User: The target is thioredoxin from an unclassified member of the Bacillota.

Target sequence: MKNKVMILENESQFHQMMETQNTFIMYFTTPDCGVCKVLYPRLLELHKGFDYSLLKIDASTFTELSGQYLVFAVPTVLIIHDKKEVLRESRYIDFNKIDRLLNLLSD

Starting nanobody, numbered sequentially along the chain: QVQLVESGGGLVQPRGSLRLSCAASGFLDEIDFMSWYRQAPGKEREMVSTIFIEYGITNYSDSVKGRFTISRDNAKNTVYLHMNSLKPEDTAVYYCNAEYRGRSPWGQGTQVTVSS

Backbone model:
């Protein structure tokens, strides 16, 4: 799956992404997070410049997955590369840092 | 403000090796990215290698892949460029650059000359 925005519906989708995607972006939200709704369009616009998948995760529904990645606040952006976390931005997300890292990973 | 000092440049024969150093005046963990650039006479400055300090993720320009390695030593607040299999086309002034808190300071550069 390339350059795809997905809303997580079950944990098997996440496991498939980990097995098939070398690099992808996770965006943790909740339905009642106003800041998450305001920042999501900016993340989408940034993401259009890259071929990486963006996975939107409701942290209130996927509590075990959120716990696994130590996501205790929303919004949180994680970047996974080579099956490892390589960026974490929470609450006051530094979009310039995200853009810079995605460019670095794209070569 | 972070200040950067490059060292280790010099004259070397083809297929030789050099190690460049970039010492930062602050702690490396406050810096997001450190990069090596180079500028040959009459050419534009070009990226050589970058390291994302927090996670140690690196990349390289195609012209140096397999020959150059970027690394860091947090205890010394220093980033290195290990250059092997040097070619005359690697001759340039090598600059260190840091990116942090919306700032992007540069060092003064160190000359690398690969003789023919």
């Amino acid at each position: 799956m390339k350059n795809k925005v997905m809303i997580l519906e079950n944990e098997s989708q996440f496991h498939q992404m980990m097995e098939t995607q070398n690099t992808f972006i996770m965006y943790f939200t909740t339905p009642d997070c106003g800041v998450c709704k305001v920042l999501y369009p900016r993340l989408l616009e940034l993401h259009k410049g890259f071929d990486y998948s963006l996975l939107k995760i409701d942290a209130s529904t996927f509590t075990e997955l959120s716990g696994q990645y130590l996501v205790f606040a929303v919004p949180t952006v994680l970047i996974i590369h080579d099956k490892k976390e390589v960026l974490r931005e929470s609450r006051y997300i530094d979009f310039n840092k995200i853009d810079r890292l995605l460019n670095l990973l794209s070569d | 403000q972070v200040q950067l000092v490059e060292s280790g440049g010099g004259l070397v024969q083809p297929r030789g090796s050099l190690r460049l150093s970039c010492a930062a005046s602050g702690f490396l963990d406050e810096i997001d990215f450190m990069s090596w650039y180079r500028q040959a006479p009459g050419k534009e400055r070009e990226m050589v290698s970058t390291i994302f300090i927090e996670y140690g993720i690196t990349n390289y320009s195609d012209s140096v892949k397999g020959r150059f390695t970027i690394s860091r030593d947090n205890a010394k607040n220093t980033v290195y460029l290990h250059m092997n299999s040097l070619k005359p086309e690697d001759t340039a002034v090598y600059y260190c650059n840091a990116e942090y808190r919306g700032r992007s300071p540069w060092g003064q550069g160190t000359q690398v000359t690969v003789s023919s």

Expert: Every structure and binding effect described here is predicted by computation rather than measured.

User: What does F33→D do to the nanobody in the first round?

Expert: It is predicted to be damaging. F33, in CDR1, rests against the target's helical residues R100, L101 and L104. The variant has no reliable binding pose, probably because a short, charged aspartate cannot replace a ring covering two leucines.

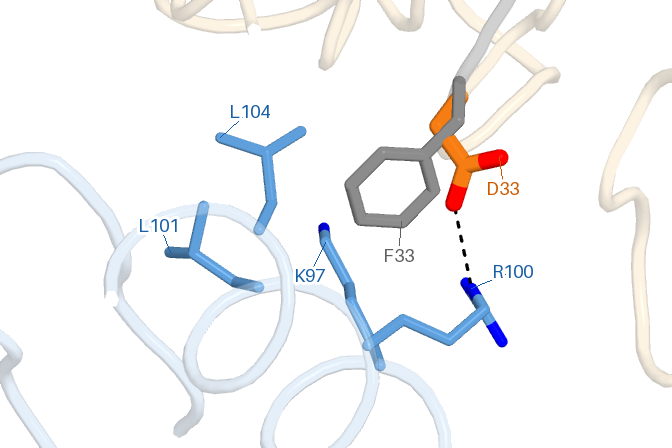
F33→D beside target K97, R100, L101 and L104, with the old side chain gray, the new one orange and target residues blue. These views use one predicted model apiece and draw its polar contacts as dashes; the text counts only contacts that most of the models share.

User: What about Y55→T with N59→D, both in CDR2?

Expert: The pair gives a large predicted loss. Y55 lies against the target's strand residues E85 and V86, while N59 touches target L104 and hydrogen-bonds to its backbone. No dependable pose emerges. Threonine has less reach, and aspartate cannot donate a hydrogen bond and may repel target D107, so either could be responsible.

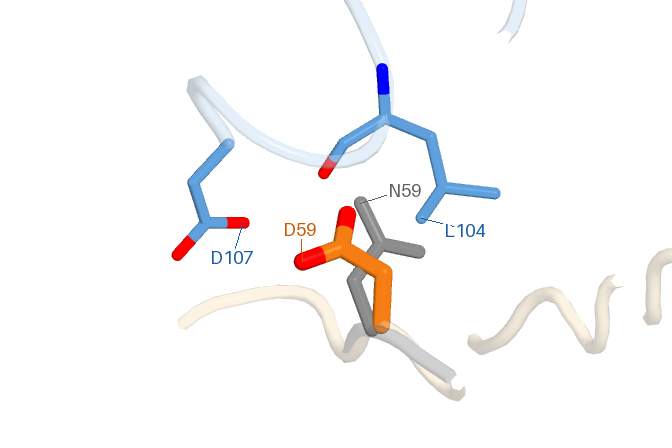
N59→D near target L104 and D107, overlaid on the parent's pose.

User: And I57→M?

Expert: This is far inferior by the score. I57, in CDR2, bridges target V86 and L104, and the variant cannot be placed with confidence. Methionine is also hydrophobic, so isoleucine's compact, branched shape may be what matters.

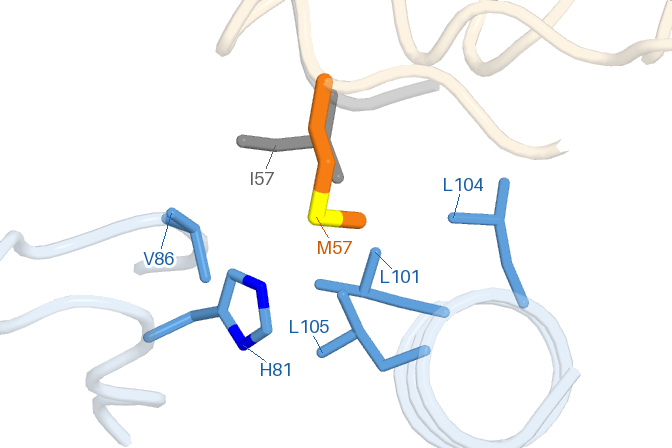
I57→M among target H81, V86, L101, L104 and L105, overlaid on the parent's pose.

User: How do S35→V and Y55→V fare together?

Expert: They are predicted to be damaging. S35, in CDR1, only grazes target R100, and Y55 covers target E85 and V86. The new pose is uncertain. Valine removes a hydroxyl near the arginine at 35 and shortens the side chain at 55, and the two effects cannot be separated.

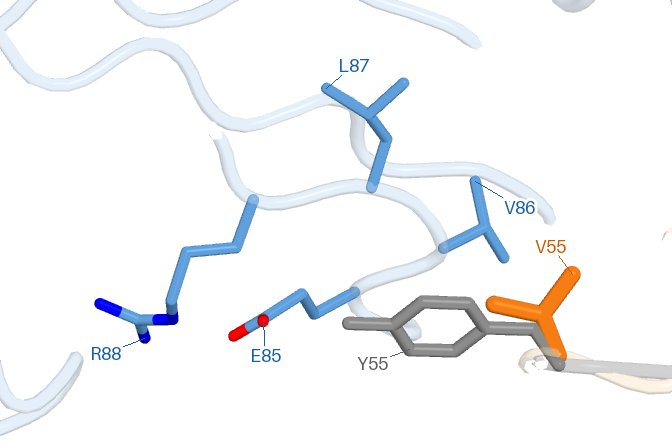
Y55→V beside target E85, V86, L87 and R88, overlaid on the parent's pose.

User: What happens with F33→L?

Expert: A large predicted loss follows, with no convincing pose. Leucine keeps the position hydrophobic, which suggests that the patch of target R100, L101 and L104 needs the broad, flat face of the ring.

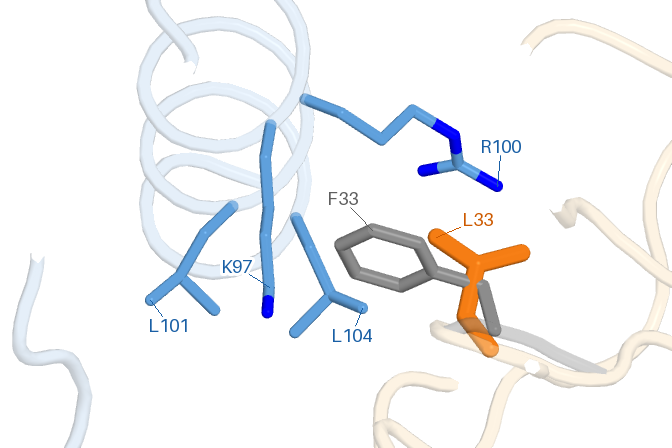
F33→L against target K97, R100, L101 and L104, overlaid on the parent's pose.

User: The next round combines F33→S and T50→R.

Expert: That combination is predicted to be severely damaging. Both original residues touch target L104, T50 doing so from CDR2, and the variant finds no settled pose. Serine gives up the ring, while arginine puts bulk and positive charge near target R100. Either could explain the result.

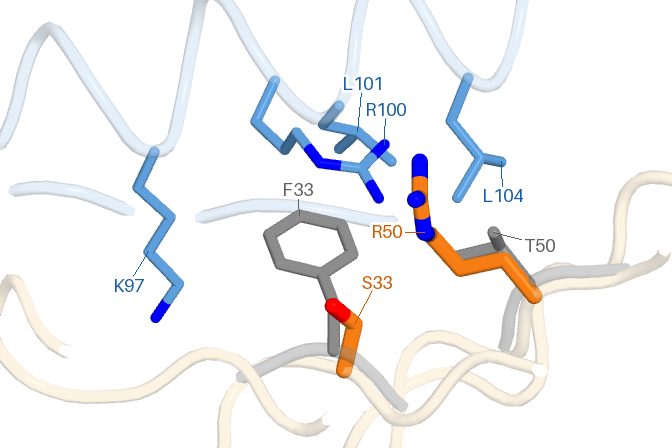
F33→S and T50→R near target K97, R100, L101 and L104, overlaid on the parent's pose.

User: What does D32→W do in CDR1?

Expert: It is predicted to be tolerated, scoring about the same, so the parent sequence stays. D32 forms a salt bridge with target K97 but sits near the like charge of target D94. Tryptophan instead packs against both, and nanobody R101 gains a salt bridge to that D94. Around target D107, the framework loses both a salt bridge from K65 and an unfavorable approach by D62. These changes seem to cancel.

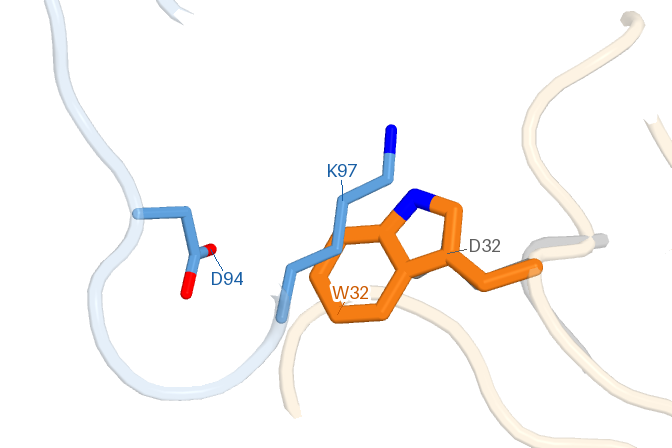
D32→W beside target D94 and K97.

User: How about F33→I with F52→M?

Expert: The predicted loss is large. F52, in CDR2, contacts target K97 and L101, sharing the leucine with F33. With both rings replaced, the pose is unreliable. Aliphatic side chains may cover this helix poorly, though neither mutation is isolated.

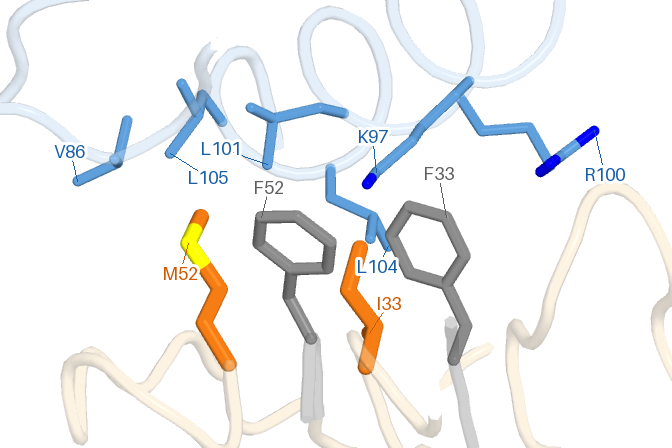
F33→I and F52→M among target V86, K97, R100, L101, L104 and L105.

User: And S35→G with T50→N?

Expert: This variant is far inferior by the score. In the parent sequence, S35 skims target R100 and T50 touches target L104, but the new contacts cannot be reliably modelled. Glycine may loosen the nanobody's strand, or asparagine may fit poorly beside the leucine.

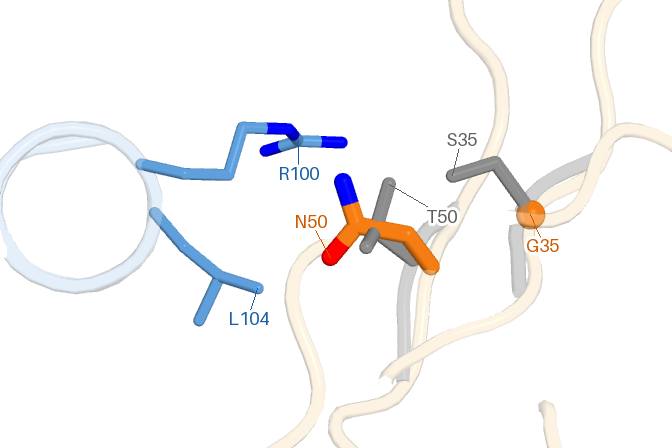
T50→N and S35→G near target R100 and L104, overlaid on the parent's pose.

User: What comes of F52→Y with Y55→L?

Expert: The pair is predicted to be advantageous and becomes the parent sequence. Y52 keeps the ring's contacts with target K97 and L101 and adds a hydrogen bond to the backbone of target V86. L55 still touches that valine but gives up target E85. Tying the target's helix and strand together through one tyrosine plausibly helps, although the credit belongs to the pair.

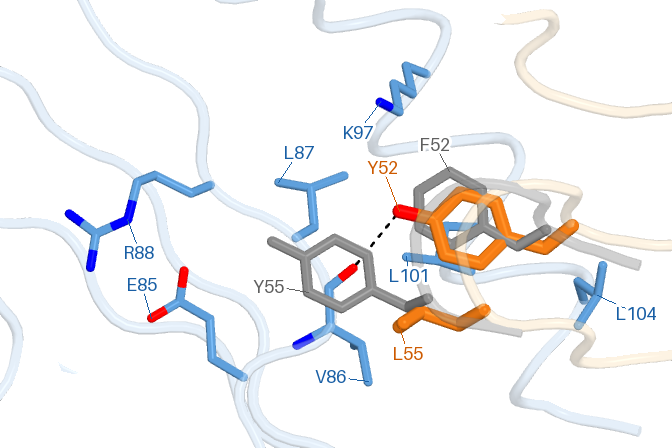
F52→Y and Y55→L among target E85, V86, L87, R88, K97, L101 and L104.

User: From there, what about Y52→T and I57→F?

Expert: Together they bring a large predicted loss and leave the pose undetermined. Threonine is probably too short to span target K97, L101 and the V86 backbone as Y52 does. Phenylalanine may also crowd the space that I57 now fills among target V86, L104 and L105.

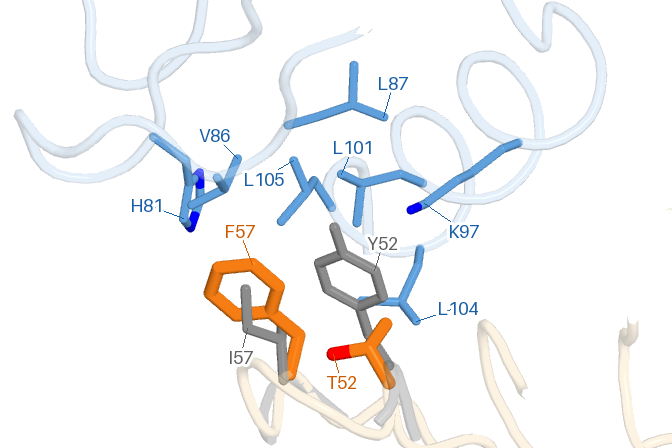
Y52→T and I57→F among target H81, V86, L87, K97, L101, L104 and L105, overlaid on the parent's pose.

User: What does T50→S do alone?

Expert: It yields a predicted gain and joins Y52 and L55 in the parent sequence. T50 leans on target L104, whereas S50 hydrogen-bonds to target R100. Dropping the methyl group may free the hydroxyl to meet the arginine, a trade that appears worth the lost packing.

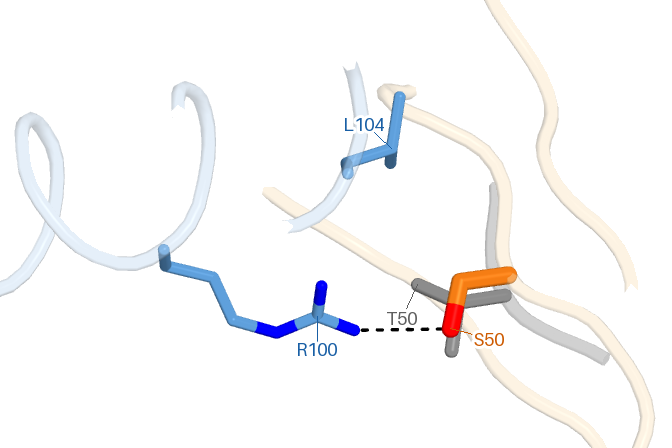
T50→S beside target R100 and L104.

User: And S50→T together with S104→N in the nanobody's CDR3?

Expert: The result is inferior by the score. Position 50 trades its hydrogen bond to target R100 for contact with target L104 again, and N59 loses a hydrogen bond that it makes to target D107 in the parent sequence. Nanobody residue 104 has no lasting target contact before or after. Given the previous round, threonine is the likelier cause.

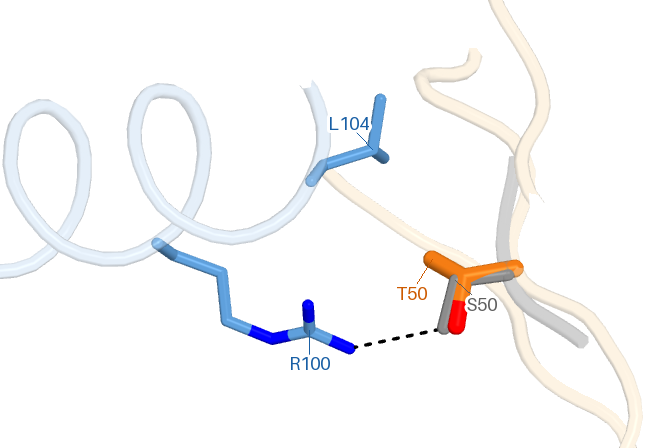
S50→T beside target R100 and L104.

User: How does S50→Q with Y52→L turn out?

Expert: It is predicted to be highly damaging, and no trustworthy pose results. Glutamine may be too long to reproduce serine's bond to target R100. Leucine lacks both the ring that meets target K97 and L101 and the hydroxyl that reaches target V86. Their separate shares are unknown.

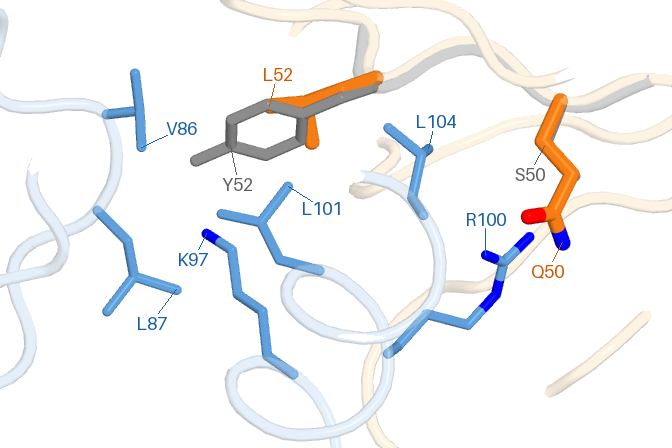
Y52→L and S50→Q among target V86, L87, K97, R100, L101 and L104, overlaid on the parent's pose.

User: What about F33→L with N59→L?

Expert: The two produce a large predicted loss, with the binding mode unresolved. F33 now spans target K97, R100, L101 and L104. N59 hydrogen-bonds to target D107 and the L104 backbone, which a leucine side chain cannot do. Since F33→L alone is very costly in an earlier round, this says little about position 59.

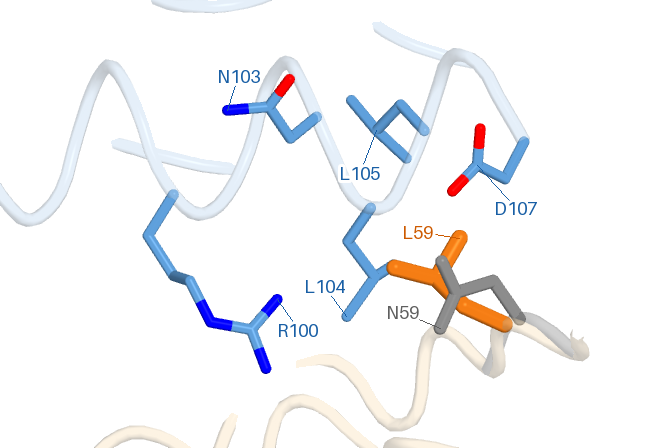
N59→L near target R100, N103, L104, L105 and D107, overlaid on the parent's pose.

User: And F33→Y?

Expert: By the score it is far inferior, and its placement is uncertain. Tyrosine keeps the ring, so the added hydroxyl presumably finds no room or partner among target K97, R100, L101 and L104.

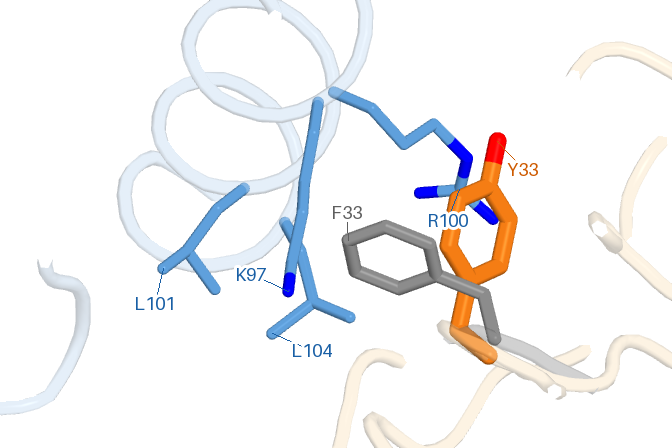
F33→Y against target K97, R100, L101 and L104, overlaid on the parent's pose.

User: Which design is best overall?

Expert: The one carrying T50→S, F52→Y and Y55→L. It is far superior to the start by the score, though its predicted interface is only moderately confident.

Its sequence: QVQLVESGGGLVQPRGSLRLSCAASGFLDEIDFMSWYRQAPGKEREMVSSIYIELGITNYSDSVKGRFTISRDNAKNTVYLHMNSLKPEDTAVYYCNAEYRGRSPWGQGTQVTVSS

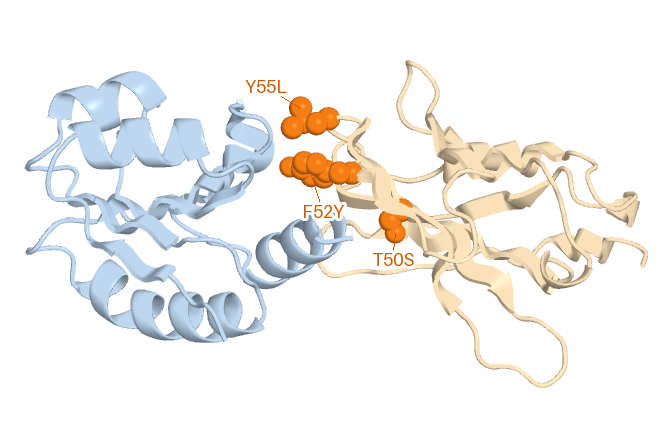
The final complex, with the target pale blue, the nanobody pale orange and the side chains that differ from the start as orange spheres.

User: What does this target want from a binder?

Expert: The predictions favor close-fitting cover for the target's hydrophobic L101, L104, L105 and V86, with polar partners around it. On the nanobody, that means phenylalanine at 33, isoleucine at 57, and tyrosine at 52 paired with leucine at 55. Target R100 is met by small hydroxyls at nanobody 35 and 50 and by a salt bridge from E99 in CDR3. Nanobody N59 supplies hydrogen bonds at the end of the target's helix, while position 32 accepts either aspartate or tryptophan.

The predictions argue against replacing F33, even with leucine or tyrosine, and against methionine at 57. Residues larger than serine at 50, non-aromatic residues at 52 and substitutions at 59 also look unfavorable, although most of that evidence comes from paired mutations.